# Side-chain changes in a minibinder against ribose 5-phosphate isomerase B

The target was bacterial ribose 5-phosphate isomerase B, an enzyme that interconverts ribose 5-phosphate and ribulose 5-phosphate. Its site spanned two helices and the neighboring strands and loops, mixing charged, polar and nonpolar groups.

Target sequence: MAREIALARKILIEETPAKAGQSAPAPATGKVVALGADHGGYELKEMLKTFLTELGYEVLDVGTHSKEAVDYPDFAYAVAQHVAGGAAFRGIIIDGAGIGSCMVANKVPGIRAAMCYDQMSAVNSRAHNDANVLTLGAGLLGPNLAKQIVKTWLSTNFEGGRHQPRIDKMMAIEARYLKK

Starting binder, 94 residues: QTPAEKFPNYSPEEQQEAAARQARSDRKGRLFSKIAFKFIGNIALFGRIGRLVVRFDNADLDELEDLLDDLLDRGASGDEIFRRVMRRFAARHQ

The two are predicted to dock like this:
């Protein structure tokens, strides 16, 4: 295993060096990320949009599109709709603390939204909770930490196993109340 | 902010392509924001529009914007918006 990996790396090293002074964008993932924010998250949303593009995602930016005051539920709902409807495989929503948008997204059937504030919450929300929407607090996170959280969150797989029955119980609670 | 400022590590061709994709994405997002609340309780129809539109080029988006502006001015329901969008674009993008 380790020898086979080392041989593969040796072959790649011996090919051609990367062109000096040039970098290429990450290969396209073929995946759509829905992205939204209120006015308090607008600047962070714009930075994350560029970062997501660099990571190879197609970004569907639902707004807001300026710093003018808006109501965060409108943008959280639009993101959640795209994820629940299948147009986006993941959604990311930014507001001041990330809390209100998380509450809104979780009212949309099929959504498991998680507010994340560090690498551990990002990993746990994906690996254990199978979250499909991420929320971030622009008033709580600097841009570099937010980028790290987003990259980790999008690249962490759900672990399944013993976590699956707990997700099933969570979704059963939702199903119980949808018809009432 | 210019494409070179947004993507300083990209080649000029890559910068222009990335900026164009981002601008189309922004357009799509604005159009969806206008209609999102027309689809309360109808995630499936909103999702079908979304899956169709995510691949639109600028010519398709010009047509879509004109159609949506007309429908919204007339107070069209989410169901009518869905039917009109599918009628105009679905065969083109099968």
């Amino acid at each position: 295993m380790a020898r086979e990996i080392a041989l593969a790396r040796k072959i790649l090293i011996e090919e051609t060096p990367a062109k000096a002074g040039q970098s290429a964008p990450a290969p396209a993932t073929g995946k759509v990320v829905a992205l939204g924010a209120d006015h308090g998250g607008y600047e962070l949303k714009e930075m994350l949009k560029t970062f997501l593009t660099e990571l190879g995602y197609e970004v569907l930016d639902v707004g807001t599109h300026s710093k003018e005051a808006v109501d965060y539920p409108d943008f959280a709902y639009a993101v959640a709709q795209h994820v629940a409807g299948g147009a986006a495989f993941r959604g990311i929503i930014i507001d001041g603390a990330g809390i209100g948008s998380c509450m809104v997204a979780n009212k949309v059937p099929g959504i498991r939204a998680a507010m994340c504030y560090d690498q551990m919450s990002a990993v746990n929300s994906r690996a254990h909770n199978d979250a499909n929407v991420l929320t971030l607090g622009a008033g709580l996170l600097g841009p570099n930490l937010a980028k790290q959280i987003v990259k980790t969150w999008l690249s962490t797989n759900f672990e399944g196993g013993r976590h699956q029955p707990r997700i099933d119980k969570m979704m059963a609670i939702e199903a119980r109340y949808l018809k009432k | 902010q210019t494409p070179a400022e947004k993507f300083p590590n990209y080649s000029p061709e890559e910068q222009q392509e990335a900026a164009a994709r981002q601008a189309r994405s922004d357009r799509k997002g604005r159009l969806f924001s206008k209609i999102a609340f027309k689809f309360i309780g109808n995630i499936a129809l909103f999702g079908r529009i979304g899956r169709l539109v995510v691949r639109f080029d600028n010519a398709d988006l010009d047509e879509l914007e004109d159609l949506l502006d007309d429908l919204l001015d007339r107070g069209a329901s989410g169901d009518e918006i869905f039917r009109r969008v599918m009628r105009r674009f679905a065969a083109r993008h099968q």

All structures and outcomes here were computed rather than measured, and real binding may differ. Each round altered the working design, the best binder up to that point, and was compared with it.

## Round 1

The first change was Q to T at position 22, in the binder's first helix, where glutamine rested against target K49. With threonine in place, the binder was predicted to fall far short of the working design. No reliable bound pose emerged. The shorter, branched side chain may have lacked the necessary reach or suited the helix poorly.

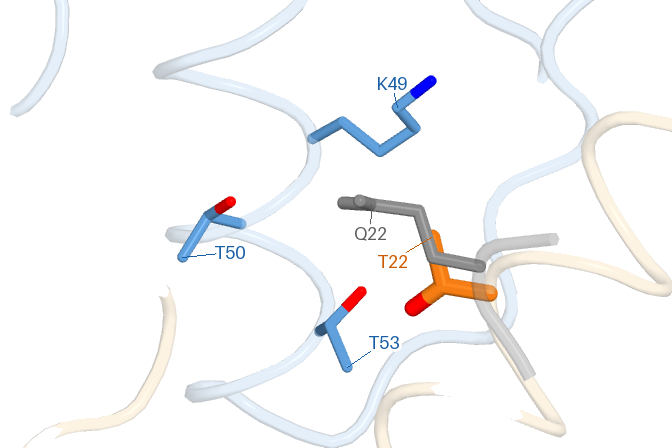
Q to T at position 22 near target K49, T50 and T53, with the old side chain gray, the new one orange and target residues blue. Each close-up shows one of several predicted models, with close polar atoms joined by dashes; some don't hold up in repeat predictions, and the text doesn't count them.

## Round 2

Two changes came together: S to L at position 25 and I to Y at position 43. Binder S25 hydrogen-bonded to the backbone of target V59 and D61, while I43, in the second helix, lay against target A84 and P109. Predicted binding was far worse, and the binder could not be placed with confidence. Leucine cannot make serine's side-chain hydrogen bonds, and tyrosine may have crowded its patch, but the effects could not be separated.

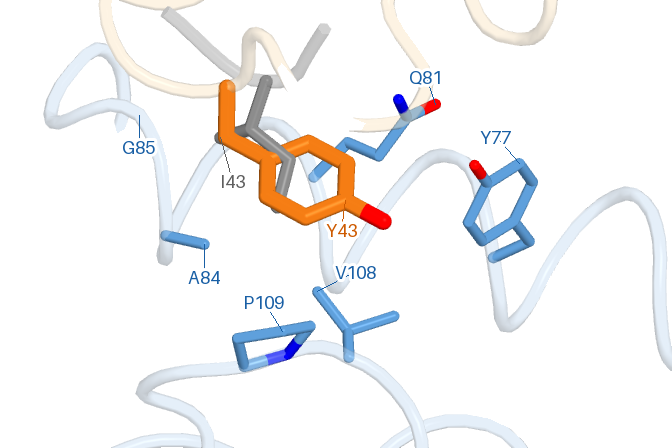
I to Y at position 43, with target Q81, A84, V108 and P109.

## Round 3

The change was A to T at position 18, a first-helix residue that only grazed target T53. Modelled affinity declined steeply. Threonine likewise grazed T53, but farther along, binder A36 lost its backbone hydrogen bond to target Q81. The branched residue may have disturbed the helix, though the local contacts did not explain so large a loss.

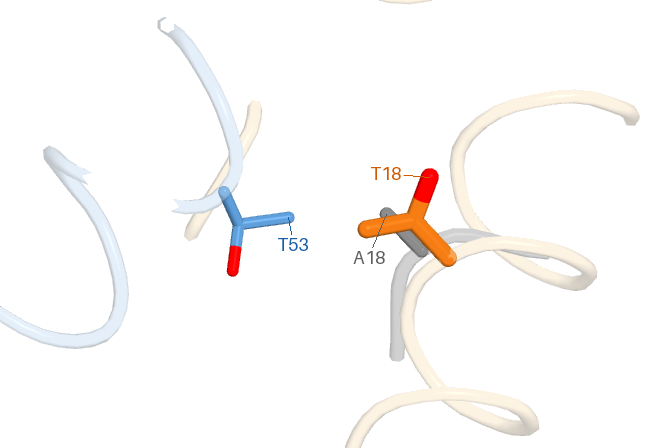
A to T at position 18, beside target T53.

## Round 4

This round combined N to G at position 9 with A to P at position 36. Binder N9, in the N-terminal loop, brushed target S23, and the backbone of A36 hydrogen-bonded to target Q81. With both introduced, binding was expected to weaken greatly. No dependable pose was found. Proline can distort a helix and glycine can loosen a loop, so either might have been responsible.

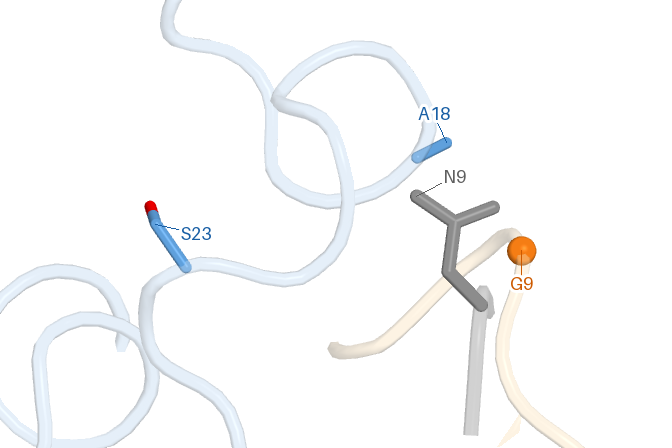
N to G at position 9, with target A18 and S23.

## Round 5

Here Q to T at position 22 was paired with R to Q at position 30. Binder Q22 contacted target K49, and R30 leaned on target H65. The predicted effect was strongly unfavorable, again without a trustworthy pose. Since T22 had done this alone, little could be learned about position 30.

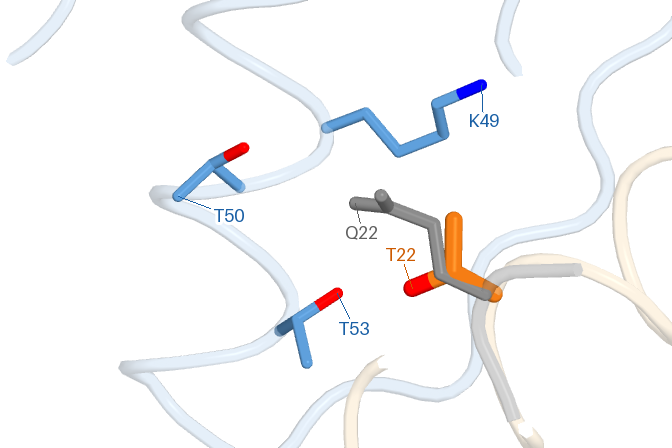
Q to T at position 22, with target K49, T50 and T53.

## Round 6

The change was K to T at position 6, where the binder's loop made glancing contact with target T50 and E54. The variant appeared, in the model, to bind far less well than the working design, and its pose was uncertain. Such light contacts did not account for this, although lysine's positive charge may have helped near the acidic E54.

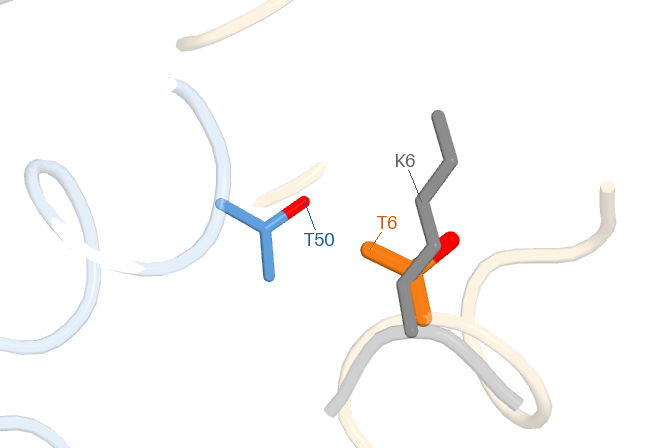
K to T at position 6, near target T50.

## Round 7

The change was F to M at position 32, in the first helix, where the ring sat against target L60 and H82. Computed binding was better than that of the working design. Methionine kept the contact with H82 and gave up L60. Its slimmer, flexible chain perhaps fitted more easily than a rigid ring. M32 was carried forward.

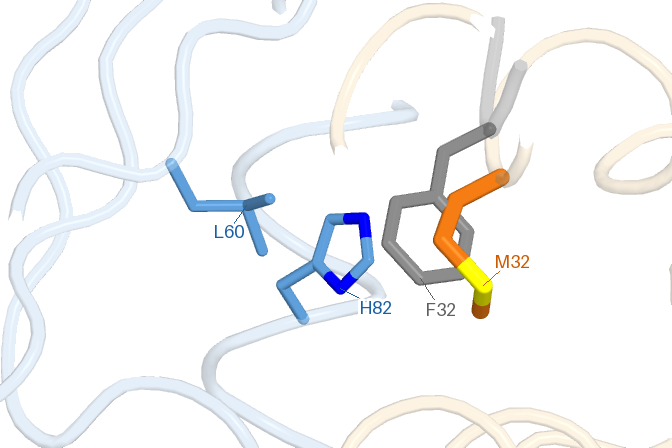
F to M at position 32, with target L60 and H82.

## Round 8

The changes were Y to L at position 10 and F to M at position 39. Binder Y10 lay against target P25 and E54, while F39 skimmed target Y77 and Q81. Predicted affinity dropped sharply. L10 held no lasting contact with the target, and M39 skimmed only Q81. Losing tyrosine's broad packing surface was a plausible cause, though neither change was tested alone.

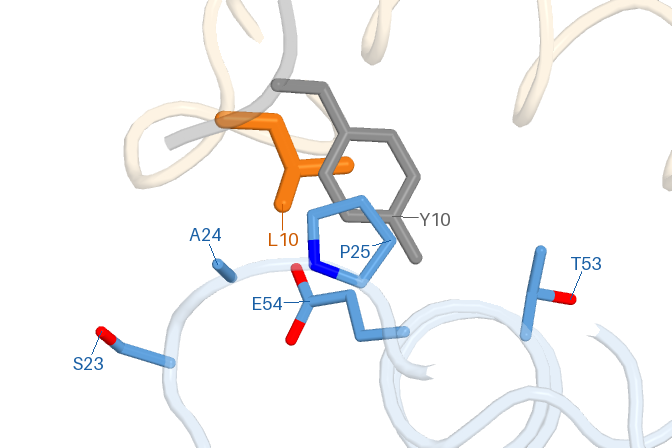
Y to L at position 10, with target A24, P25 and E54.

## Round 9

This round joined S to T at position 11 with A to N at position 36. Binder S11 had no persistent target contact, and A36 now touched target Q81 only lightly. With these changes, binding was expected to improve greatly. T11 also stayed off the target, whereas N36 packed against Q81 and hydrogen-bonded to it through both backbone and side chain. Amides can both donate and accept hydrogen bonds, making this pairing a likely contributor, but a role for T11 could not be excluded. Both changes entered the working design.

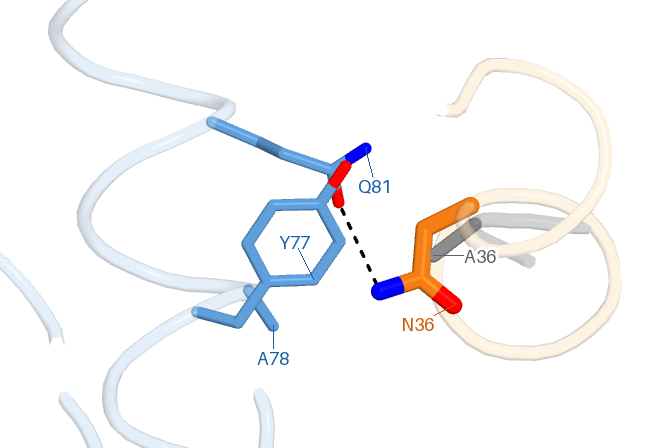
A to N at position 36, with target Y77, A78 and Q81.

## Round 10

The change was N to F at position 9. In the working design, this asparagine now hydrogen-bonded to the backbone of target Q22 and nestled against target Q22 and S23. The predicted effect was neutral. Phenylalanine only brushed target G21, Q22 and S23, suggesting that the hydrogen bond was dispensable. N9 was retained.

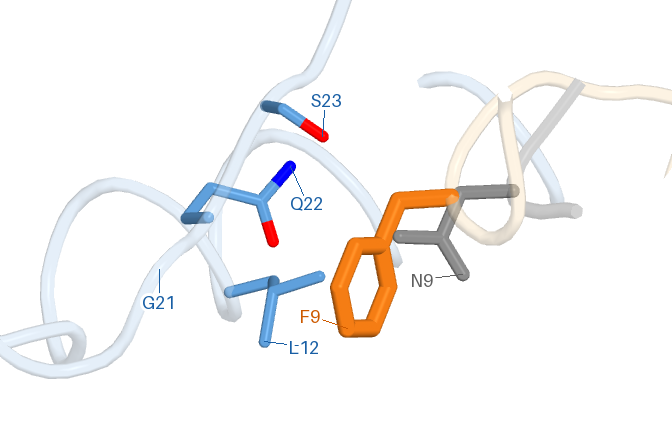
N to F at position 9, with target G21, Q22 and S23.

## Round 11

The change was F to Y at position 46, a second-helix residue pressed against target Q81 and H82. With tyrosine in place, the binder was predicted to underperform the working design. Y46 kept both contacts and added a hydrogen bond to H82. That bond may not have repaid the cost of stripping water from the hydroxyl.

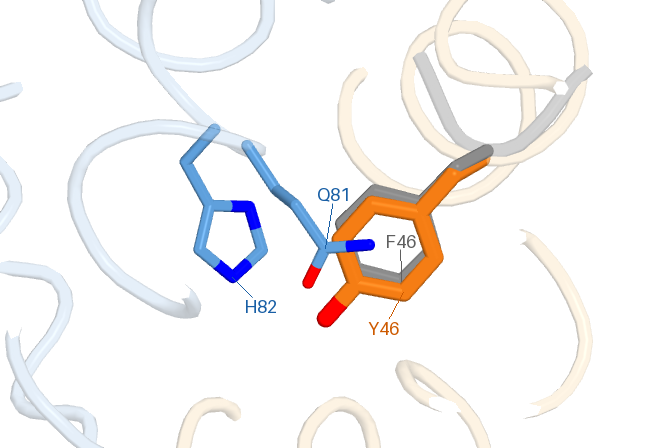
F to Y at position 46, with target Q81 and H82.

## Round 12

The changes were Y to F at position 10 and V to L at position 54. Binder Y10 covered target A24, P25 and E54, and V54, in the second helix, met target V32. Modelled binding was far worse. F10 kept only E54, while L54 still met V32. Elsewhere, binder Q22 gained contact with target K49, and binder R51 lost target G86. The missing hydroxyl or the larger leucine could have altered how the binder sat.

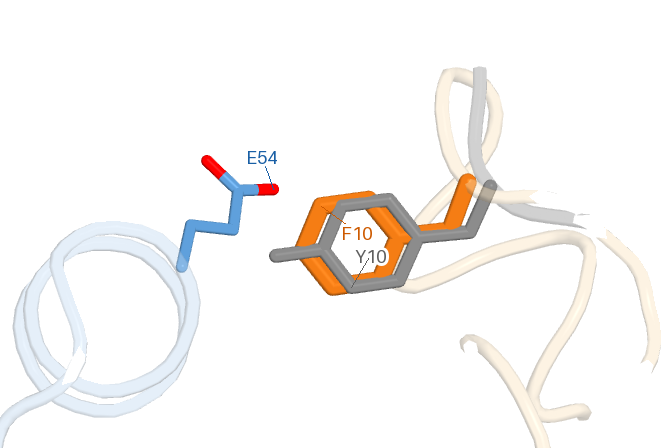
Y to F at position 10 beside target E54, with the old binder laid onto the new pose.

## Round 13

This round combined S to R at position 25 with N to Y at position 36. Binder S25 hydrogen-bonded to target E58 and the backbone of V59, while N36 was bonded to target Q81. Computed affinity fell heavily, and no credible pose remained. Two small polar residues had become bulky ones, and either may have held the surfaces apart.

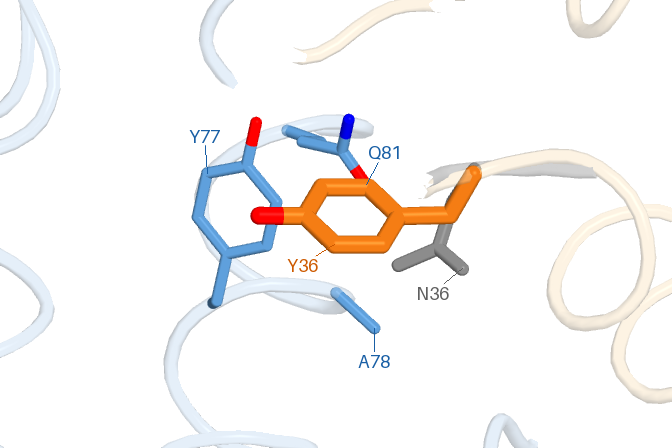
N to Y at position 36 near target Y77, A78 and Q81, with the variant laid onto the earlier design's pose.

## Round 14

The change was R to K at position 30, where arginine rested on target H65. Binding was expected to stay about the same. Lysine preserved the contact, and binder Q22 gained one with target K49. Either long, basic side chain apparently served, and R30 stayed.

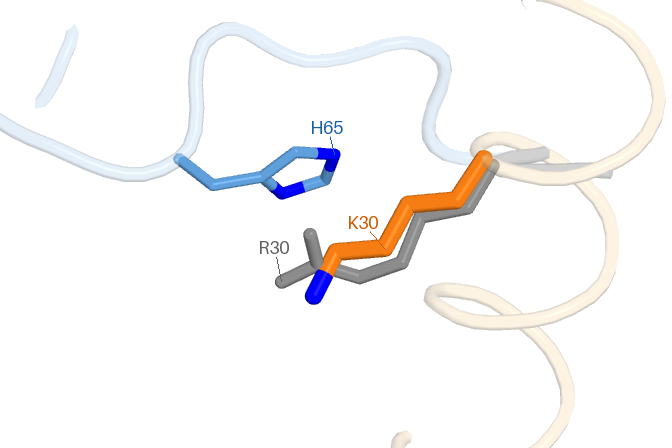
R to K at position 30, beside target H65.

## Round 15

The changes were F to V at position 7 and N to Y at position 9. Binder F7 lay across target T50, T53 and E54, and N9 engaged target Q22 and S23. The predicted effect was highly unfavorable. The pose shifted, V7 made no stable contact, and Y9 merely grazed target K19, Q22, S23 and E54. Binder E14 lost target P25, and binder Q22 moved its hydrogen bond from target T53 to T50. As position 9 had tolerated a ring, removing F7 was the likelier cause.

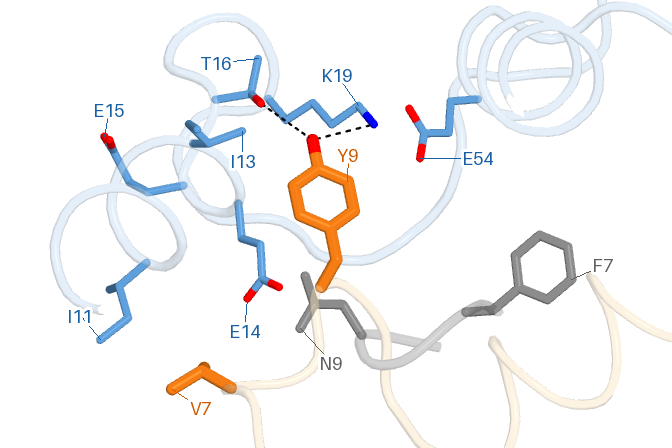
N to Y at position 9 and F to V at position 7, with target residues including K19 and E54.

## Round 16

This round paired F to K at position 7 with N to T at position 9. The old residues again contacted target T50, T53 and E54, and target Q22 and S23, respectively. The variant was predicted to bind far more weakly than the working design. K7 found no steady partner, T9 just reached target S23, and binder Q22 lost its hydrogen bond to target T53. This again suggested that the helix surface favored a flat ring, although position 7 was never changed alone.

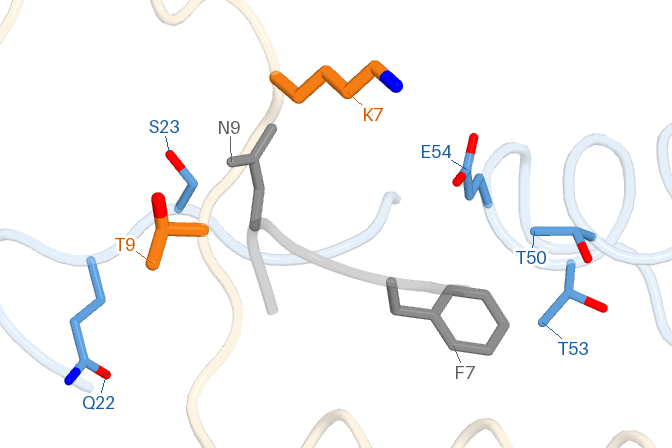
N to T at position 9 and F to K at position 7, with target Q22, S23, T50, T53 and E54.

## What the predictions favored

The best design came from round 9 and carried T11, M32 and N36. It was predicted to bind far better than the starting binder, with a confidently modelled interface.

Final sequence: QTPAEKFPNYTPEEQQEAAARQARSDRKGRLMSKINFKFIGNIALFGRIGRLVVRFDNADLDELEDLLDDLLDRGASGDEIFRRVMRRFAARHQ

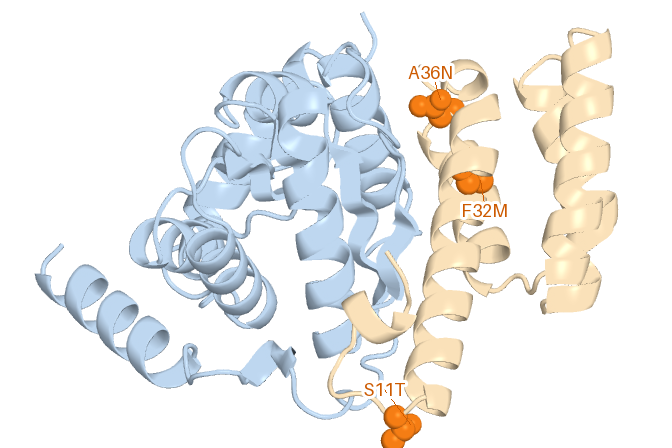
The final complex, with the target pale blue, the binder pale orange and side chains differing from the start as orange spheres.

At one end of the site, the predictions favored aromatic binder residues, F7 over target T50, T53 and E54 and Y10 over target A24, P25 and E54. In the middle, they favored binder Q22 reaching target K49 and T53, and a small polar S25 beside target E58 and V59. Around target Q81 and H82, they favored a flexible M32, an amide at 36 and a ring without a hydroxyl at 46. Nonpolar I43 and V54 met target A84, P109 and V32. The evidence for positions 7, 10, 25, 36, 43 and 54 came only from paired changes.

Position 9 tolerated phenylalanine, and position 30 tolerated lysine. The predictions argued against threonine at 6, 18 or 22 and tyrosine at 46. Less directly, they argued against losing the ring at 7 or the tyrosine at 10, adding bulk at 25, and placing proline or tyrosine at 36.